# A nanobody against a helical site on a bacterial amidase

A glutamate projects from a helix of the target, one turn along from an arginine and a tyrosine. With the loops on either side, these residues form a site that offers both charges, an aromatic ring and some accessible backbone. The target is N-acetylmuramoyl-L-alanine amidase from a Caulobacteraceae bacterium, and the binder is a 114-residue nanobody (VHH).

Target sequence: MRQITHLVVHCTATPKNTTIASIRRYWKEALGWKSVGYHKIIEANGNIVQLAPDSAITNGVQGHNSTSLHVCYIGGKDEDDRTIGQRQAIAAVLLGWLQKYPKARICGHRDFAGVTKDCPRFSAEKEYGYLYLTAAGKPPQV

Starting nanobody sequence: QVQLVESGGGLVQAEGSLRLSCLVSGDTFDLAGLGWYRQAPGKQREFVARIYANGRTKYADSVRGRFTISKDNSKKTLYLQMGSLQPEDTAVYYCRLVSLFSYWGQGTQVTVSS

Backbone model:
């Protein structure tokens, strides 16, 4: 059972209409990956697609993947272009993970030491840090 | 626009060598997957070699040890060094680039005479 310390938000750094199929082809044929980059990926319409179970280690942030869960929105080529649906879907994913891993911390890919890219184009903890209180305010349902 | 231009094909004697080049125009070369495929007359196009963005390589079993794929990021050029050529290596060789989209070159003919 993996200990989860970080809930990491990413962007694909692609146009919004980029397909999951083209991203998977890039991982396989350009990067040579045998697995996926993220546990969940969020399409422009807000649809959440699970690419790997939470128990699996994915290729989201080199050196940190054994203790991380990764959610990614399709977009962020030049700026934070999240749709309203994507903003809401990211919040829903993070909240669900915080309820399971209450000590985990929300961050963006860019927040790890040595990372020079601006992924996910915004401060994940500033944007979603309110969820710590939301998750703490939902005691075990009775 | 991404464009791929192959060169270096031609006629060569068995056991000979050739070096194919693929010049890529566009700004995604360093981050792309690059490869060579070939199509012999009457056959389907088949994988020959691939070089990943991180420099790792993969070869078809039929060419392993005889062919070497490489790239020069500064010249945006993909190479295939072909050694110990045999008549069964005769084919049109195609350069391929994989990024967000997949692109093919026009092909260059390699003919190995006995």
């Amino acid at each position: 059972m993996r200990q989860i310390t970080h809930l990491v938000v990413h962007c694909t750094a692609t146009p919004k209409n980029t397909t999951i199929a083209s991203i998977r082809r890039y991982w396989k044929e350009a990067l040579g990956w045998k697995s996926v980059g993220y546990h969940k990926i969020i399409e422009a319409n807000g649809n959440i697609v699970q690419l790997a179970p939470d128990s699996a280690i994915t290729n989201g942030v080199q050196g940190h993947n054994s203790t991380s869960l990764h959610v990614c929105y399709i977009g962020g080529k030049d700026e934070d272009d999240r749709t309203i649906g994507q903003r809401q879907a990211i919040a829903a994913v993070l909240l669900g993970w915080l309820q399971k891993y209450p000590k985990a911390r929300i961050c963006g890919h860019r927040d790890f030491a040595g990372v020079t890219k601006d992924c996910p184009r915004f401060s994940a903890e500033k944007e979603y840090g309110y969820l710590y209180l939301t998750a703490a305010g939902k005691p075990p349902q009775v | 626009q991404v464009q791929l231009v192959e060169s270096g094909g031609g006629l060569v004697q068995a056991e000979g060598s050739l070096r194919l080049s693929c010049l890529v125009s566009g700004d995604t070369f360093d981050l792309a997957g690059l490869g060579w495929y070939r199509q012999a007359p009457g056959k389907q196009r088949e994988f020959v070699a691939r070089i990943y963005a991180n420099g790792r390589t993969k070869y078809a079993d039929s060419v392993r040890g005889r062919f070497t794929i490489s790239k020069d990021n500064s010249k945006k050029t993909l190479y295939l060094q072909m050694g110990s050529l045999q008549p069964e290596d005769t084919a049109v060789y195609y350069c391929r680039l994989v990024s967000l989209f997949s692109y093919w070159g026009q092909g260059t003919q390699v003919t190995v005479s006995s």

All structures and binding effects described here are computed, not measured. Numbering runs sequentially along each chain and follows no antibody scheme.

In the starting model, the nanobody's CDR3 meets that glutamate, target Glu29, through a salt bridge from Arg96. Binder Val98 rests against target Arg25 and Glu29, while binder Leu100 lies against Thr14 and makes a backbone hydrogen bond to Arg25. In CDR2, Tyr52 covers the target from Glu29 to Gly32, where the helix ends, and Ala53 pairs backbone to backbone with target Ala30. In CDR1, Leu31 makes a backbone hydrogen bond to target Tyr26. The target has its own Leu31, so the two need keeping apart.

Every edit is to the nanobody. Each variant is built on the working design, meaning the best one so far, which is initially the starting sequence.

## 1. Ala53→Arg

Compared with the starting design, the Ala53→Arg variant ranks higher for predicted binding. Alanine at this CDR2 position offers only its backbone hydrogen bond with target Ala30. Arginine keeps that bond, lies against target Leu31 and hydrogen-bonds to target Tyr26. Nearby, binder Arg50 gains a salt bridge with target Glu29.

The benefit plausibly comes from a larger side chain reaching surface that a methyl group cannot. Arg53 is carried forward.

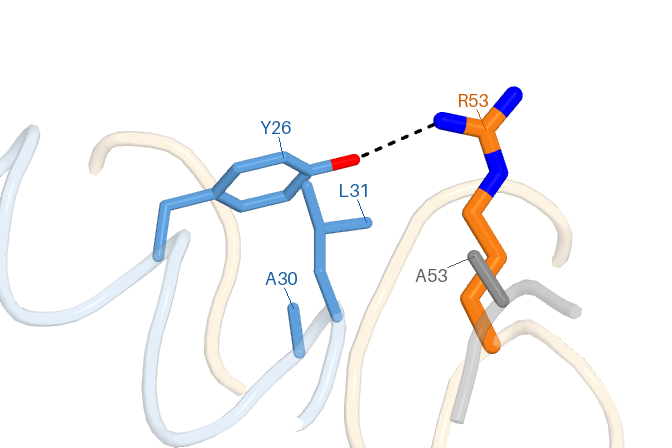
Ala53→Arg beside target Tyr26, Ala30 and Leu31, with the old side chain in gray, the new one in orange and target residues in blue. Only one of the repeated predictions is pictured each time, with dashes for its possible hydrogen bonds; the discussion ignores those that don't recur across predictions.

## 2. Gly33→Asp, Arg96→Ser, Leu100→Met and Ser102→Arg

With Gly33→Asp, Arg96→Ser, Leu100→Met and Ser102→Arg together, predicted binding is far worse than that of the working design. The variant cannot be placed reliably on the target, so we can reason only from the old contacts.

Serine at 96 gives up the salt bridge to target Glu29, and aspartate at 33 in CDR1 could bring negative charge near that same glutamate. Arginine at 102 replaces a serine lying against target Arg25, inviting another repulsion, while methionine reshapes the side chain that meets target Thr14. Any of these might contribute, and none is kept.

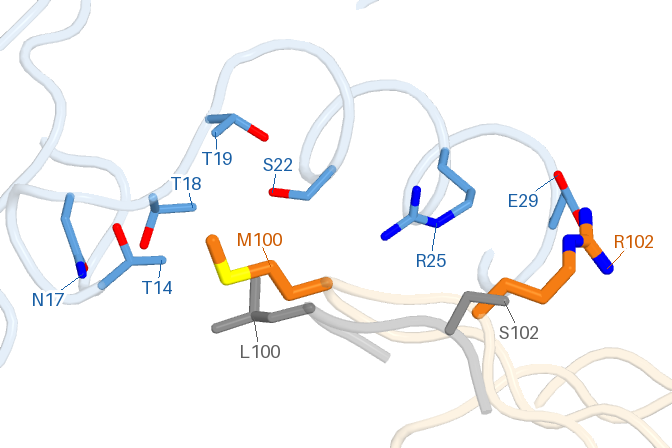
Leu100→Met and Ser102→Arg laid onto the earlier design's pose, with target residues including Thr14, Ser22, Arg25 and Glu29.

## 3. Ser99→Thr

The computed verdict on Ser99→Thr is roughly neutral for binding. Serine at this CDR3 position only grazes target Ser22 and Tyr26, and threonine does the same. Binder Leu100 picks up contact with target Thr18 and Ile23, while binder Arg50 loses its salt bridge to Glu29.

The extra methyl group seems to be tolerated, with the shifts around it perhaps cancelling. The working design keeps Ser99.

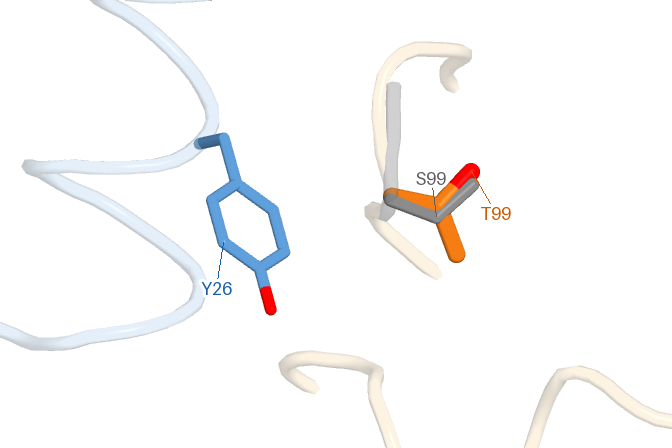
Ser99→Thr with target Tyr26.

## 4. Arg96→Tyr

For Arg96→Tyr, the predicted change in binding is an increase. Arginine here forms a salt bridge with target Glu29, but it also sits close to the positive charge of target Arg25. Tyrosine hydrogen-bonds to Glu29 and packs against it without bringing a charge. Binder Val98 now reaches target Ala30 and binder Leu100 reaches Pro15, although the salt bridge from binder Arg50 is lost.

A reasonable reading is that, in this setting, a neutral partner satisfies the glutamate while avoiding repulsion from its neighbor. Tyr96 joins Arg53 in the working design.

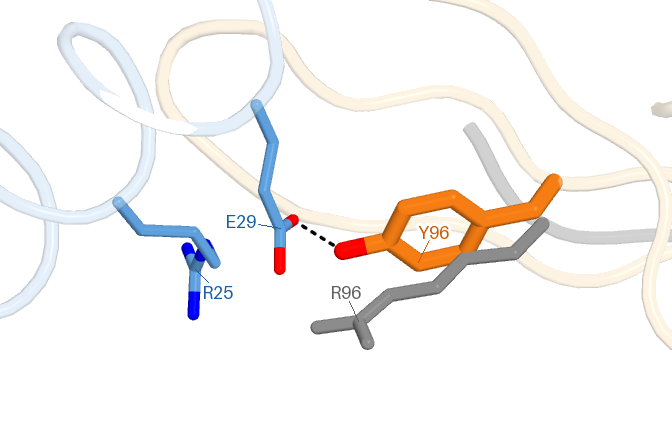
Arg96→Tyr with target Arg25 and Glu29.

## 5. Arg53→Ala

Arg53→Ala in the binder weakens modelled binding to the target. The backbone bond with target Ala30 survives, but the side-chain contacts with target Tyr26 and Leu31 go. Binder Arg56 also loses its hydrogen bond to the backbone of target Leu31, and binder Leu100 loses its backbone bond to Arg25.

This reverses the first edit and suggests that position 53 still benefits from more than a methyl group once Tyr96 is present. Arg53 stays.

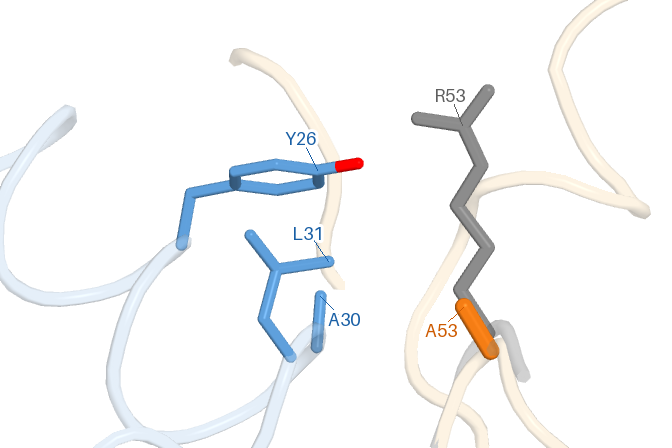
Arg53→Ala with target Tyr26, Ala30 and Leu31.

## 6. Val98→Asp

According to the model, Val98→Asp probably lowers affinity by a wide margin. Valine sits against target Arg25, Glu29 and Ala30, in the middle of the site, and with aspartate no dependable complex emerges.

Although Arg25 might look like a partner for a carboxylate, Glu29 is there too. Taking water away from an acid and placing it beside another acid is likely to be costly, particularly when nonpolar packing is also lost. Val98 is retained.

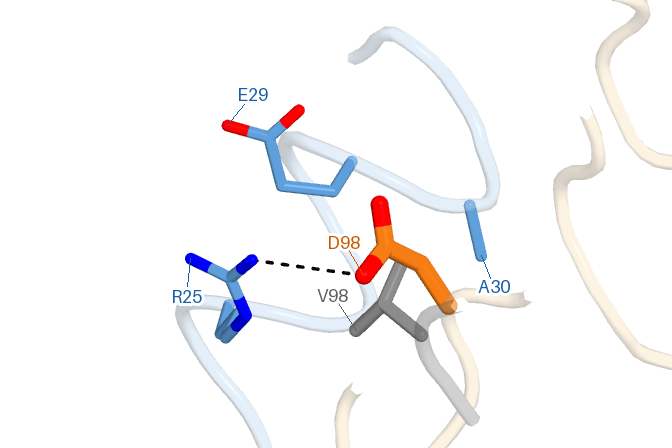
Val98→Asp with target Arg25, Glu29 and Ala30.

## 7. Ala32→Asn

Set against the working design, the Ala32→Asn variant ranks far lower for predicted binding. This CDR1 alanine only brushes target Ala30. Asparagine makes a hydrogen bond to target Tyr26, and binder Phe29 and Asp30 also engage that tyrosine. In exchange, binder Leu31 and Arg53 lose their hydrogen bonds to it, and binder Arg56 loses its bond to the backbone of target Leu31.

The larger side chain appears to rearrange the loop around Tyr26, with the new contacts displacing a more favorable set. Ala32 stays.

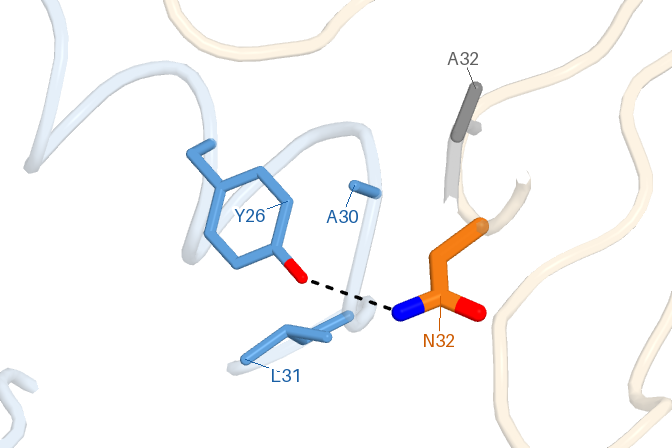
Ala32→Asn with target Tyr26, Ala30 and Leu31.

## 8. Arg56→Asn

After Arg56→Asn, expected binding is about on par with that of the working design. The CDR2 arginine hydrogen-bonds to the backbone of target Leu31 and Gly32, whereas the shorter asparagine finds no lasting contact.

Those bonds apparently add little overall, perhaps because water can replace them and holding a flexible arginine still has its own cost. The working design keeps Arg56.

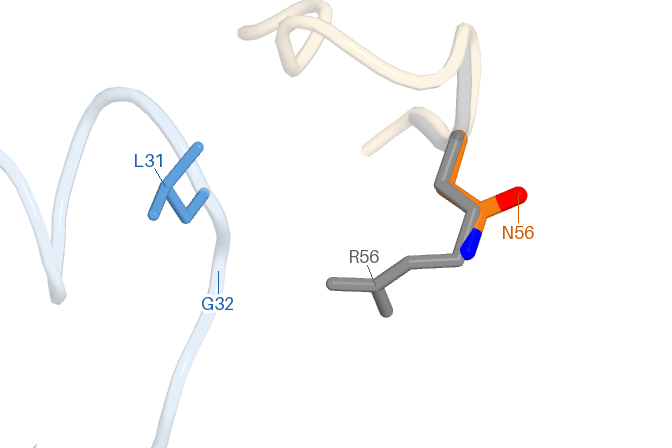
Arg56→Asn with target Leu31 and Gly32.

## 9. Leu31→Glu, Arg53→Ile, Ser99→Val and Phe101→Gly

The combination of Leu31→Glu, Arg53→Ile, Ser99→Val and Phe101→Gly is computed to destabilize binding. Glu31 preserves the backbone bond to target Tyr26. Ile53 keeps the backbone pairing with target Ala30 and rests on Tyr26 and Ala30, but lacks arginine's hydrogen bond to the tyrosine and its contact with target Leu31.

Positions 99 and 101 touch the target only lightly, before and after. Between them, however, binder Leu100 trades target Pro15 and its backbone bond to Arg25 for contact with Ile23 and Tyr26. A shift in CDR3 could explain the loss, but the edits cannot be separated, and all are dropped.

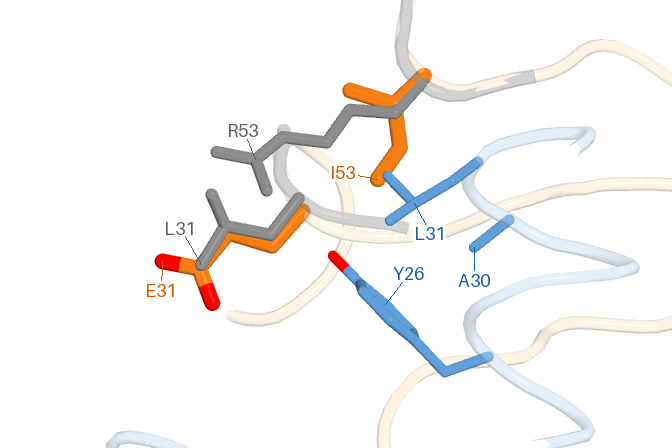
Arg53→Ile and Leu31→Glu with target Tyr26, Ala30 and Leu31.

## 10. Leu31→Lys, Gly33→Glu, Tyr52→Lys and Arg53→Leu

For Leu31→Lys, Gly33→Glu, Tyr52→Lys and Arg53→Leu, the prediction is a large decrease in binding. There is no trustworthy arrangement of the complex to inspect.

Lysine at 52 removes the ring that covers the end of the target helix, and leucine at 53 has no side-chain donor for target Tyr26. Glutamate at 33 adds bulk and negative charge near target Glu29. Position 31 bonds through its backbone, which lysine could in principle still do. The blame cannot be assigned to one edit, and the working design is unchanged.

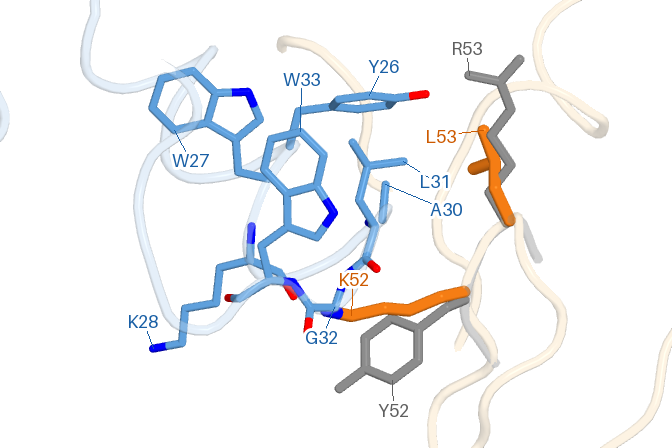
Tyr52→Lys and Arg53→Leu laid onto the earlier design's pose, with target residues including Tyr26, Ala30, Leu31 and Gly32.

## 11. Ala32→Tyr, Gly33→Met, Arg50→Tyr and Arg56→Met

Together, Ala32→Tyr, Gly33→Met, Arg50→Tyr and Arg56→Met greatly weaken modelled binding, and the nanobody finds no convincing position on the target. In the working design, Ala32 and Gly33 skim the helix around target Ala30, Arg50 leans on target Glu29, and Arg56 bonds to target backbone.

Crowding from the large new CDR1 side chains is a plausible cause, though the change at 50 may matter too. Losing the Arg56 bonds is a less likely explanation, given variant 8. None of these edits is adopted.

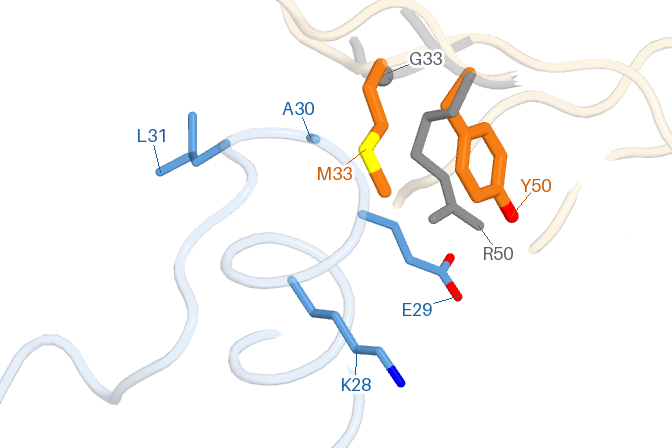
Gly33→Met and Arg50→Tyr laid onto the earlier design's pose, with target Lys28, Glu29, Ala30 and Leu31.

## 12. Ser99→Ile

The model indicates that Ser99→Ile probably lowers affinity sharply. Serine makes only glancing contact with target Tyr26, and isoleucine does little more with Ser22 and Tyr26. The losses appear along CDR3, where Tyr96 no longer packs against target Glu29, Val98 leaves Ala30 and Leu100 leaves Pro15.

Since threonine is tolerated here, branching alone is unlikely to be the trouble. Greater bulk or the missing hydroxyl may change how the loop sits, though the contacts do not fully explain so large a drop. Ser99 remains.

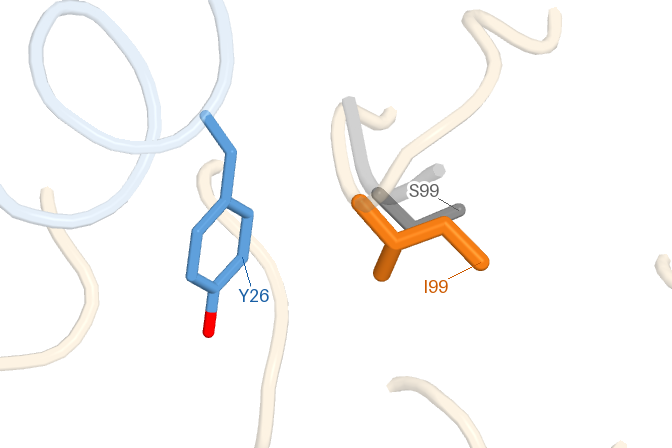
Ser99→Ile with target Tyr26.

## 13. Tyr52→Asn

Relative to the working design, the Tyr52→Asn variant ranks far lower for computed binding. Tyrosine spreads across target Glu29, Ala30, Leu31 and Gly32, and with asparagine the model cannot settle on a bound position.

This edit isolates position 52. It suggests that the end of the helix needs a broad packing surface, which a small polar amide cannot supply. Tyr52 is kept.

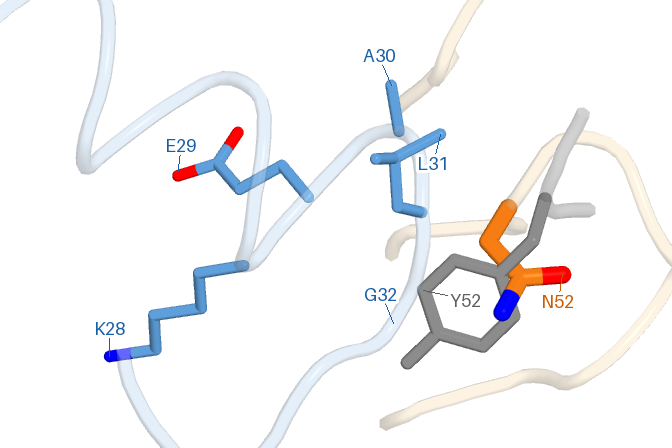
Tyr52→Asn with target Lys28 through Gly32.

## 14. Leu31→Asp, Arg53→Val, Tyr96→Arg and Ser102→Val

After Leu31→Asp, Arg53→Val, Tyr96→Arg and Ser102→Val, predicted binding is better than that of the working design. Asp31 retains the backbone bond to target Tyr26. Val53 gives up arginine's bond to that tyrosine but keeps the backbone pairing and nestles against target Ala30 and Leu31. Arg96 restores the salt bridge with target Glu29, and Val102 packs against target Arg25, which serine only grazes. Binder Val98 and Leu100 lose their contacts with target Ala30 and Pro15, respectively.

Both earlier gains are replaced here, so neither Arg53 nor Tyr96 is indispensable. Compact nonpolar packing by the valines may compensate, but no variant isolates their effect. All four edits are carried forward.

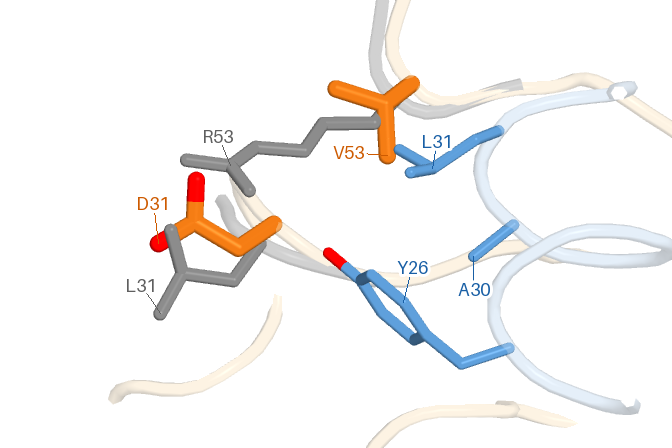
Arg53→Val and Leu31→Asp with target Tyr26, Ala30 and Leu31.

## 15. Asp31→Asn

Asp31→Asn comes out essentially neutral for predicted binding. The edit removes a charge while keeping nearly the same shape, and the backbone hydrogen bond to target Tyr26 persists. Negative charge at this position therefore seems to contribute little. The working design keeps Asp31.

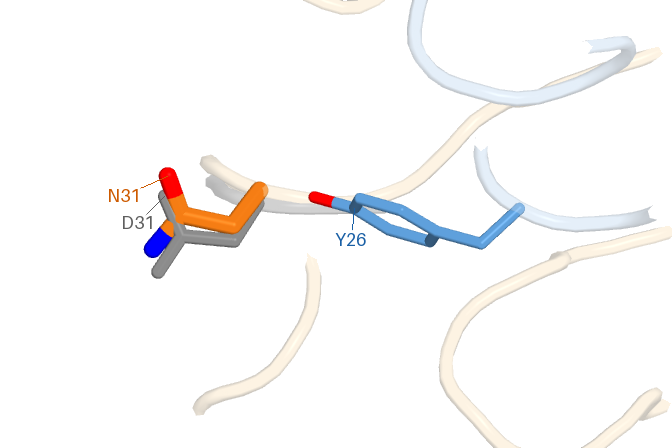
Asp31→Asn with target Tyr26.

## 16. Asp31→Glu

For Asp31→Glu, the computed change in binding is close to none. This time the charge stays and the side chain lengthens, and again the backbone bond to target Tyr26 holds. That fits a position whose main chain does the work. Asp31 stays.

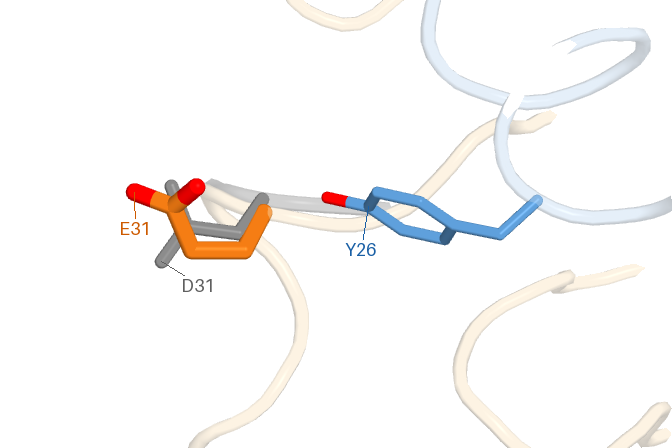
Asp31→Glu with target Tyr26.

## The final design and what the target wants

The best design overall is variant 14, whose predicted binding is far better than that of the start and whose interface is modelled with confidence. Its net edits are Leu31→Asp, Ala53→Val and Ser102→Val.

Final nanobody sequence: QVQLVESGGGLVQAEGSLRLSCLVSGDTFDDAGLGWYRQAPGKQREFVARIYVNGRTKYADSVRGRFTISKDNSKKTLYLQMGSLQPEDTAVYYCRLVSLFVYWGQGTQVTVSS

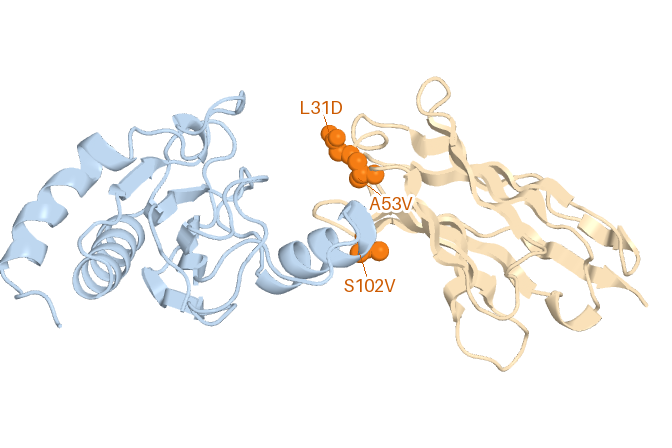
The whole final complex, with the target in pale blue, the binder in pale orange and the side chains that differ from the start as orange spheres.

The predictions favor a binder that covers the target from Arg25 to Gly32 with close packing. The clearest requirements are a broad ring at binder position 52 and a compact nonpolar side chain at 98, since asparagine at the former or aspartate at the latter is enough to lose a reliable complex. Position 53 pairs with the backbone of target Ala30, and the favored designs give it a side chain, arginine or valine, that also reaches target Leu31. Binder Leu100 and Val102 extend the packing to target Thr14 and Arg25, although neither position is tested alone.

Target Glu29 has a polar partner at binder position 96 in every favored design. Tyrosine beats arginine in the one direct comparison, while the final design uses salt bridges from Arg96 and Arg50, so the choice should be judged with its neighbors. Binder position 31 accepts aspartate, asparagine or glutamate about equally, and the hydrogen bonds from Arg56 appear dispensable.

The predictions argue against enlarging binder Ala32, and against a bulky hydrophobe at 99, where serine or threonine fits. Bulk or negative charge at binder Gly33 also looks risky, though that evidence comes only from combined edits. These small residues scarcely touch the target, but keeping them small seems to let the loops place the residues that do.